User: What surface does this nanobody cover on its target, a putative plasmid stabilization protein from Nostocales?

Target: MWKVEYTKKFLKELADLPQDVQARIEPIVFQELESENPFDLGYLQKMKGYDDKYKIRVGDYRIGISIDKETQTLICQRVAHRKDIYRTFP

Starting nanobody: QLQLVESGGGLVQAGGSMRLSCAASGTEPIVVSGWHRQAPGKQRELVAKIFTYGTNYDDSVKGRFTISRDNTKNTVYLQMNSLKVEDTAVYYCAANFGGENAGAYWGQGTQVTVSS

Advisor: It covers a largely helical surface, where the target's hydrophobic L11 and F30 lie among polar residues. Binder CDR1 rests against those two, CDR2 meets the stretch from target Q19 to E34, and CDR3 lies by target K8 and L11. Numbering is sequential along each chain. All structures and outcomes here come from computation, not measurement.

User: What is the verdict on S to A at position 33, N to S at 56 and F to M at 97?

Advisor: Predicted to be beneficial, so all three carry forward. Binder S56 in CDR2 meets target Q31 as asparagine does. Before and after, binder position 33 has no stable contact and 97 only grazes target L11. Elsewhere, binder T52 gains a hydrogen bond to target E26 and binder Y53 packs against target Q19, while binder K49 loses its packing against target F30. No single substitution can be credited.

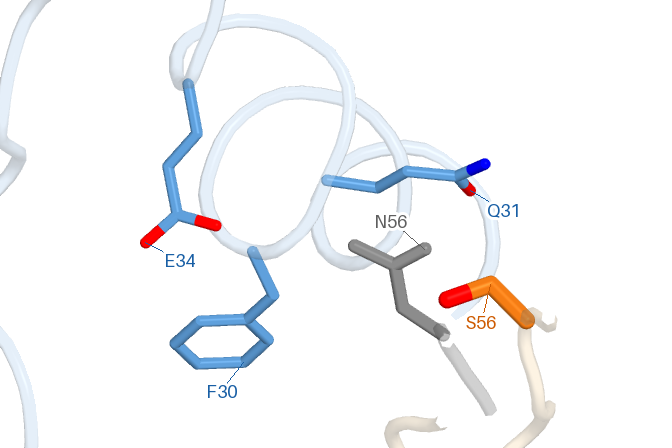
N to S at position 56, old side chain gray and new orange, with target F30, Q31 and E34 in blue. Each close-up shows one of several predicted models, with close polar atoms joined by dashes; some don't hold up in repeat predictions, and the text doesn't count them.

User: Does A to Y at position 102 improve binding?

Advisor: Yes, a predicted improvement, and it is kept. This CDR3 alanine touches only target K8. Tyrosine lies against target T7, K8 and L11 and hydrogen bonds to the Y6 backbone, so the larger side chain probably helps by covering more surface.

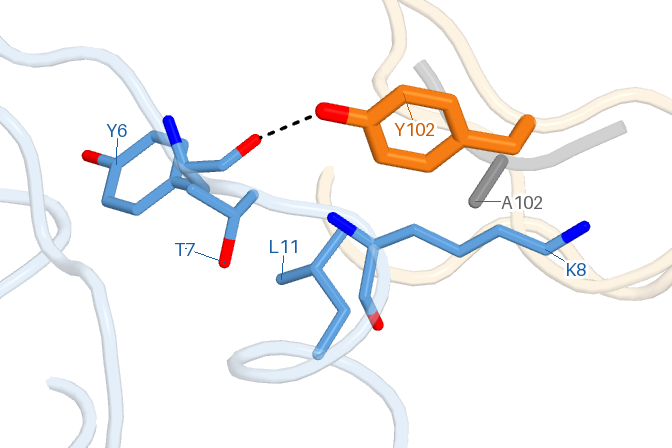
A to Y at position 102, with target Y6, T7, K8 and L11.

User: Is binding better or worse with Y to V at position 53 and G to L at 99?

Advisor: Far worse, by prediction. In the best design so far, binder Y53 spreads over target Q19, Q22 and A23, and binder G99 brushes target K8. The mutant cannot be placed reliably, so its contacts are unknown. Losing the aromatic ring is a plausible cause, but it is not isolated.

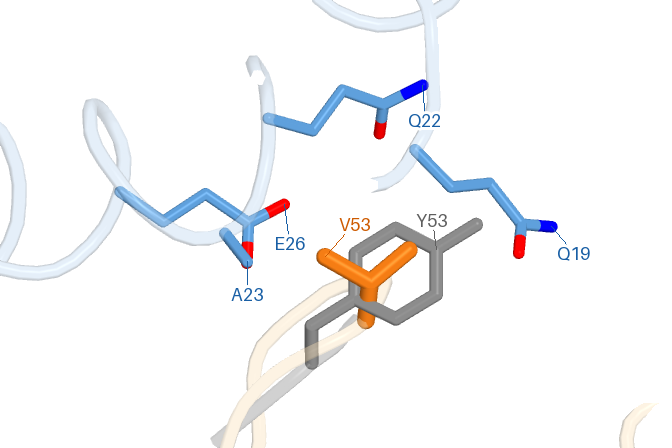
Y to V at position 53, with target Q19, Q22, A23 and E26.

User: Your verdict on S to T at position 56, G to L at 99 and Y to N at 102?

Advisor: Detrimental, as modelled. Binder T56 hydrogen bonds to target Q31, and binder L99 reaches target K8, L11 and K12. However, binder N102 gives up the tyrosine's packing and hydrogen bond, merely skimming target E5 and Y6. That loss may outweigh the gains.

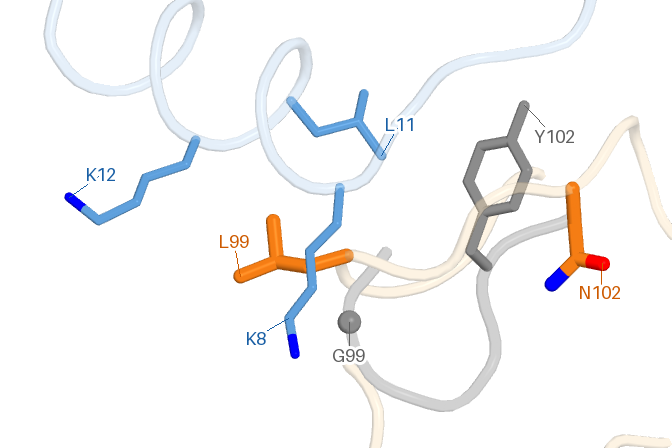
Y to N at position 102 and G to L at 99, the old binder overlaid on the new pose, with target K8, L11 and K12.

User: Is N to V at position 96 an improvement?

Advisor: Yes, predicted binding improves, and valine stays. Asparagine at this CDR3 position contacts only target Y6, whereas valine also reaches L11 and F30. A nonpolar side chain likely suits that hydrophobic patch better than an amide. Binder E100 also gains a salt bridge to target K8, though binder Y102 loses its hydrogen bond.

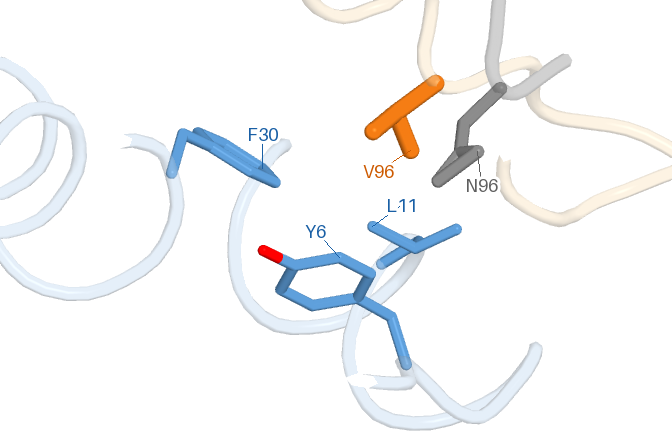
N to V at position 96, with target Y6, L11 and F30.

User: Better or worse with G to F at position 98, G to I at 99 and Y to A at 102?

Advisor: Better, by prediction, and this becomes the best design so far. Where glycine has no lasting contact, binder F98 lies against target K8, L11 and K12; lysine's long carbon chain can accommodate such a ring. Binder I99 makes only glancing contact. Binder A102 trades the tyrosine's packing for a backbone-to-backbone hydrogen bond with target Y6, on a strand, and binder E100 loses its salt bridge. The contributions cannot be separated.

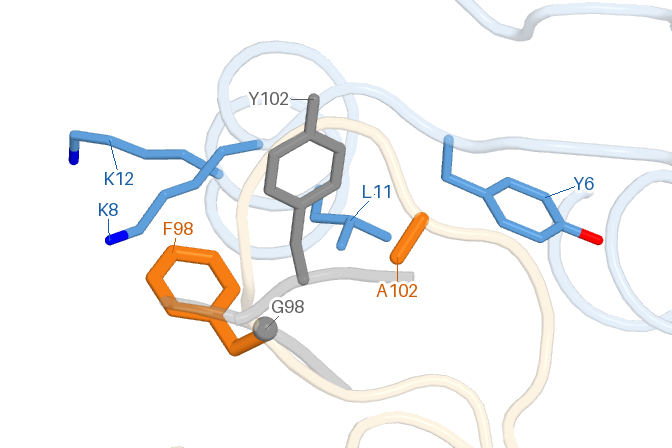
Y to A at position 102 and G to F at 98, the old binder overlaid on the new pose, with target Y6, K8, L11 and K12.

User: Verdict on V to W at position 32 and N to Y at 101?

Advisor: Strongly detrimental in the prediction. Binder W32 in CDR1 meets target F30 as valine does. Binder Y101 replaces faint contacts with packing against target T7 and I75 and a backbone hydrogen bond to Y6, while binder S56 loses a hydrogen bond to target Q31. These contacts do not explain so large a drop.

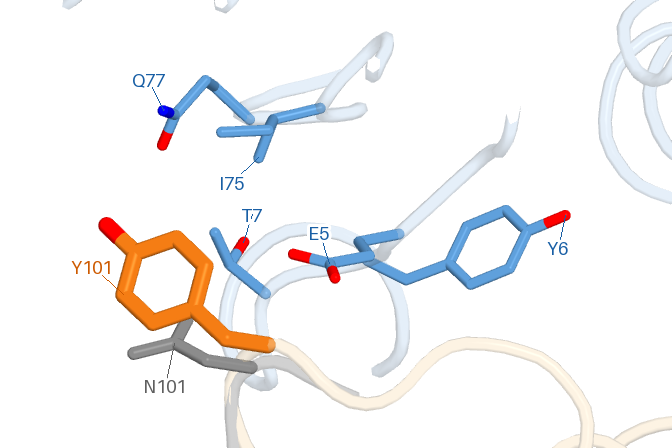
N to Y at position 101, with target E5, Y6, T7, I75 and Q77.

User: Does A to Y at position 102 improve the present design?

Advisor: No, predicted binding is about level, so alanine remains. Tyrosine now rests against target E5, and the backbone bond to target Y6 is lost. Its earlier advantage seems to depend on the surrounding loop, which has since changed.

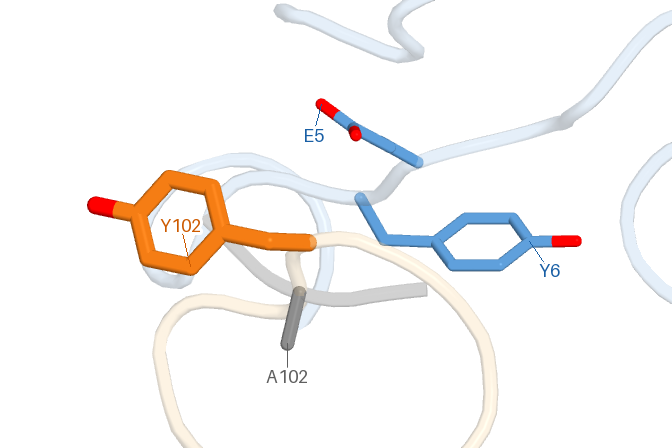
A to Y at position 102, with target E5 and Y6.

User: Tell me whether M to F at position 97 with G to R at 103 is better or worse.

Advisor: Better, as computed, and both carry forward. These CDR3 positions stay at the fringe, 97 near target L11 and 103 near target V4 and E5. Binder A102 gains packing against target Y6, while binder V96 loses target F30. The contacts offer no clear explanation, though an effect on loop shape is possible.

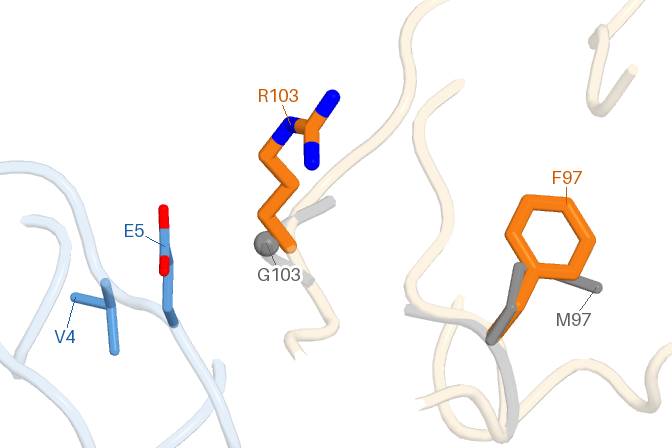
G to R at position 103 and M to F at 97, with target V4 and E5.

User: What is the verdict on F to L at position 98?

Advisor: Predicted to be neutral, and phenylalanine stays. Leucine keeps target K8 and L11 but no longer reaches K12, suggesting that this last contact adds little.

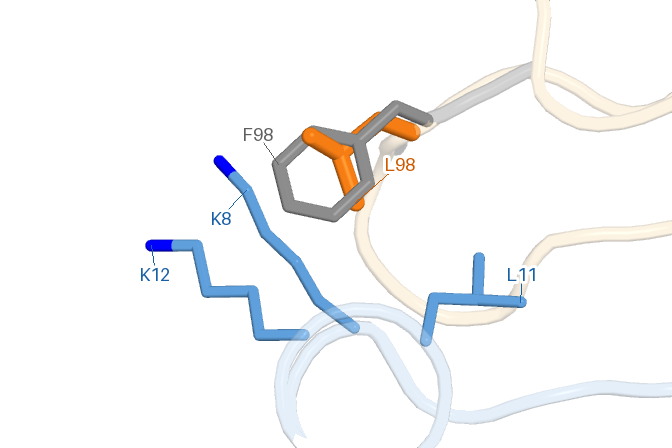
F to L at position 98, with target K8, L11 and K12.

User: Does V to S at position 32 with V to I at 96 improve binding?

Advisor: No, it is expected to be neither better nor worse, and both valines remain. Binder S32 still touches target F30, and binder I96 keeps target Y6 while adding F30. Both substitutions may be tolerated, or their effects may cancel.

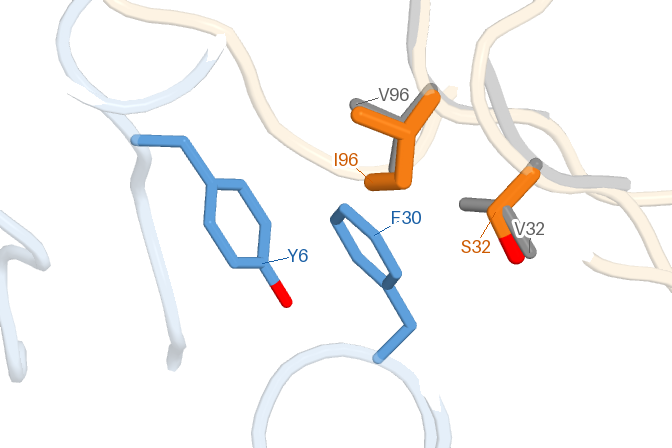
V to I at position 96 and V to S at 32, with target Y6 and F30.

User: Better or worse with K to E at position 49 and A to H at 102?

Advisor: Worse, by prediction. Binder K49 in CDR2 forms a salt bridge with target E34 and a hydrogen bond to the F30 backbone. Glutamate loses both and carries the same charge as its would-be partner. Binder H102 loses alanine's hold on target Y6 and only grazes E5. Either substitution could be responsible.

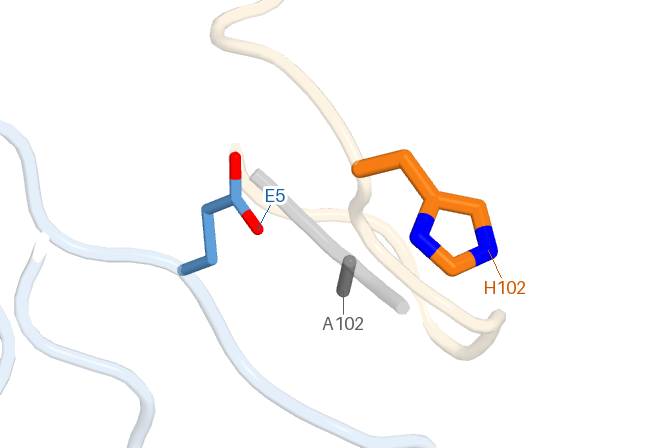
A to H at position 102, the old binder overlaid on the new pose, with target E5.

User: Verdict on S to D at position 56?

Advisor: Neutral, as modelled, so serine is retained. Both side chains hydrogen bond to target Q31, which binder K49 now also touches. The site appears to accept either small polar residue.

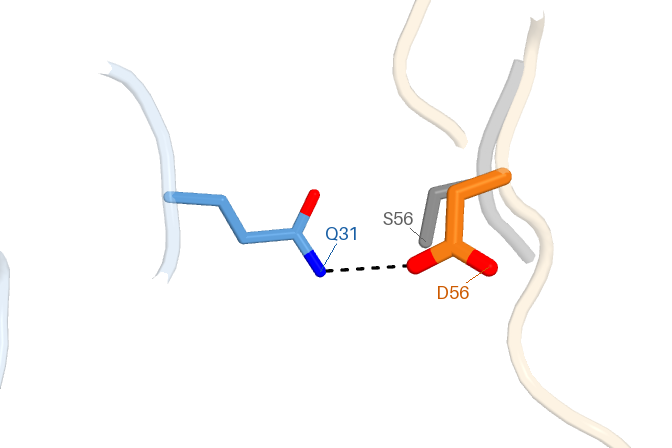
S to D at position 56, with target Q31.

User: Is the mutant with F to N at position 51, Y to K at 53 and R to S at 103 an improvement?

Advisor: No, a large predicted regression. Binder F51 covers target E26, P27 and F30, whereas asparagine keeps only E26, with a hydrogen bond. Binder K53 bonds to the target L17 backbone and keeps Q19, but loses Q22, A23 and E26. Binder position 103 stays peripheral. The pose shifts, and binder K49 leaves target F30 and E34 for E26. The two rings may be what seats CDR2, although neither is tested alone.

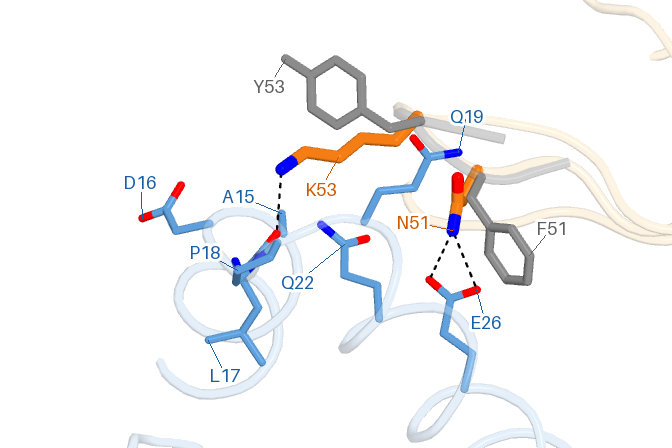
Y to K at position 53 and F to N at 51, the old binder overlaid on the new pose, with target residues including L17, Q19, Q22 and E26.

User: Is binding better or worse with Y to G at position 53, F to L at 98 and N to R at 101?

Advisor: It is predicted to be much worse. Binder G53 keeps the backbone bond to target E26 but has no side chain to cover Q19, Q22 and A23. Binder L98 loses target K12, and binder R101 gains a salt bridge to target E5. Since the leucine alone is neutral, suspicion falls on the other substitutions, particularly the lost tyrosine.

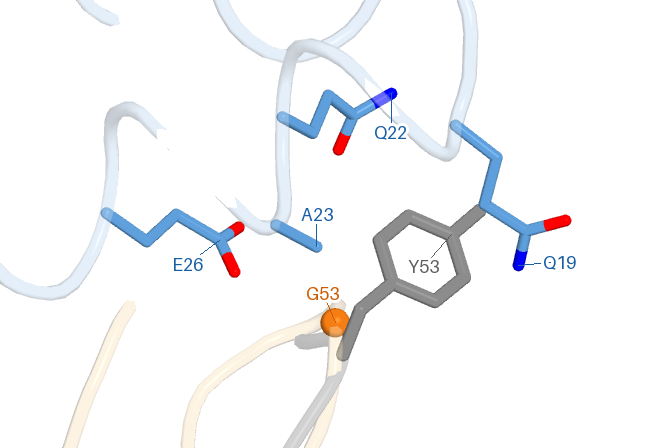
Y to G at position 53, with target Q19, Q22, A23 and E26.

User: Your verdict on A to I at position 102?

Advisor: Strongly detrimental, as computed. Alanine's backbone bond and packing with target Y6 give way to faint contact with target E5 and Y6. Tyrosine loses that bond without penalty in a similar design, so neither the bond nor size alone explains this. Isoleucine's branching close to the backbone may fit the loop poorly.

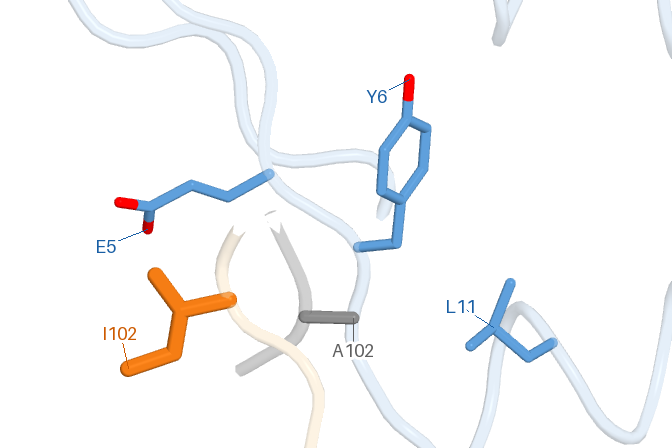
A to I at position 102, with target E5, Y6 and L11.

User: Does F to S at position 97 with R to Y at 103 improve binding?

Advisor: No, predicted binding falls sharply. Old and new residues alike hardly reach the target, 97 near its L11 and 103 near its V4 and E5. Direct contacts leave this result unexplained.

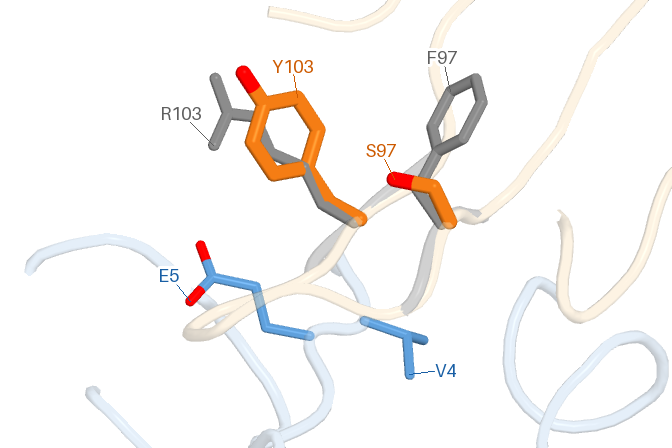
R to Y at position 103 and F to S at 97, with target V4 and E5.

User: Better or worse with F to Q at position 51 and F to M at 98?

Advisor: Far worse in the prediction. Binder Q51 keeps target E26 but loses P27 and F30. Nearby, binder K49, Y53 and S56 lose their polar links to target E34, E26 and Q31, respectively. Binder M98 keeps target K8 and L11, like the tolerated leucine, so position 51 is the likelier cause.

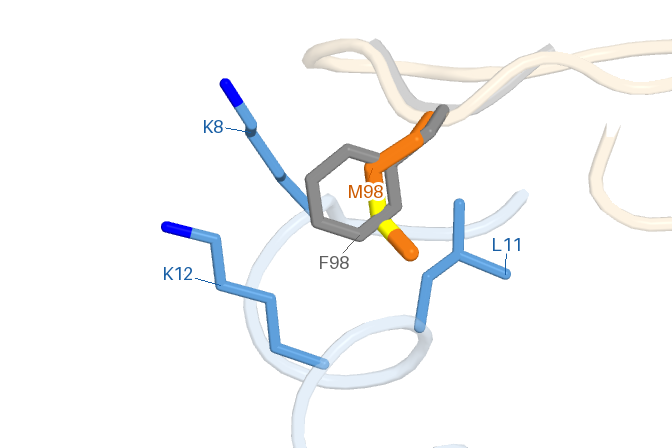
F to M at position 98, with target K8, L11 and K12.

User: Which design ranks best overall?

Advisor: The one reached with M to F at position 97 and G to R at 103, which is predicted to bind far better than the start and has a confidently modelled interface. It differs from the start by carrying A33, S56, V96, F98, I99 and R103.

Its sequence: QLQLVESGGGLVQAGGSMRLSCAASGTEPIVVAGWHRQAPGKQRELVAKIFTYGTSYDDSVKGRFTISRDNTKNTVYLQMNSLKVEDTAVYYCAAVFFIENARAYWGQGTQVTVSS

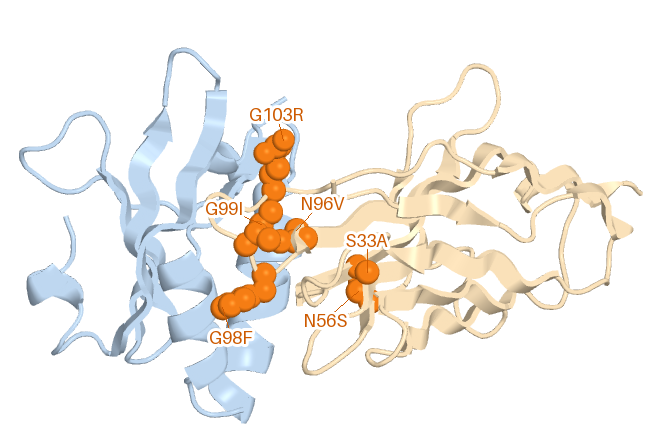
The whole final complex, target pale blue and binder pale orange, with side chains that differ from the start as orange spheres.

User: What does this target want from a binder?

Advisor: In CDR2, the predictions favor aromatic residues at 51 and 53, covering the target's helical surface from Q19 to F30. Around them, they favor a positive binder K49 opposite target E34, binder T52 bonding to target E26, and a small polar residue at binder 56 for target Q31. In CDR1, binder V31 and V32 rest against target F30.

In CDR3, they favor an aliphatic residue at 96 beside target Y6, phenylalanine or leucine at 98 against target K8 and L11, and alanine at 102 pairing with the target Y6 backbone, though tyrosine can be tolerated there. Binder F97 and R103 are favored as a pair despite scant contact.

They disfavor isoleucine at binder 102. With less certainty, because the substitutions come in groups, they also disfavor removing the rings at binder 51 and 53, reversing the charge at 49, and combining W32 with Y101 or S97 with Y103.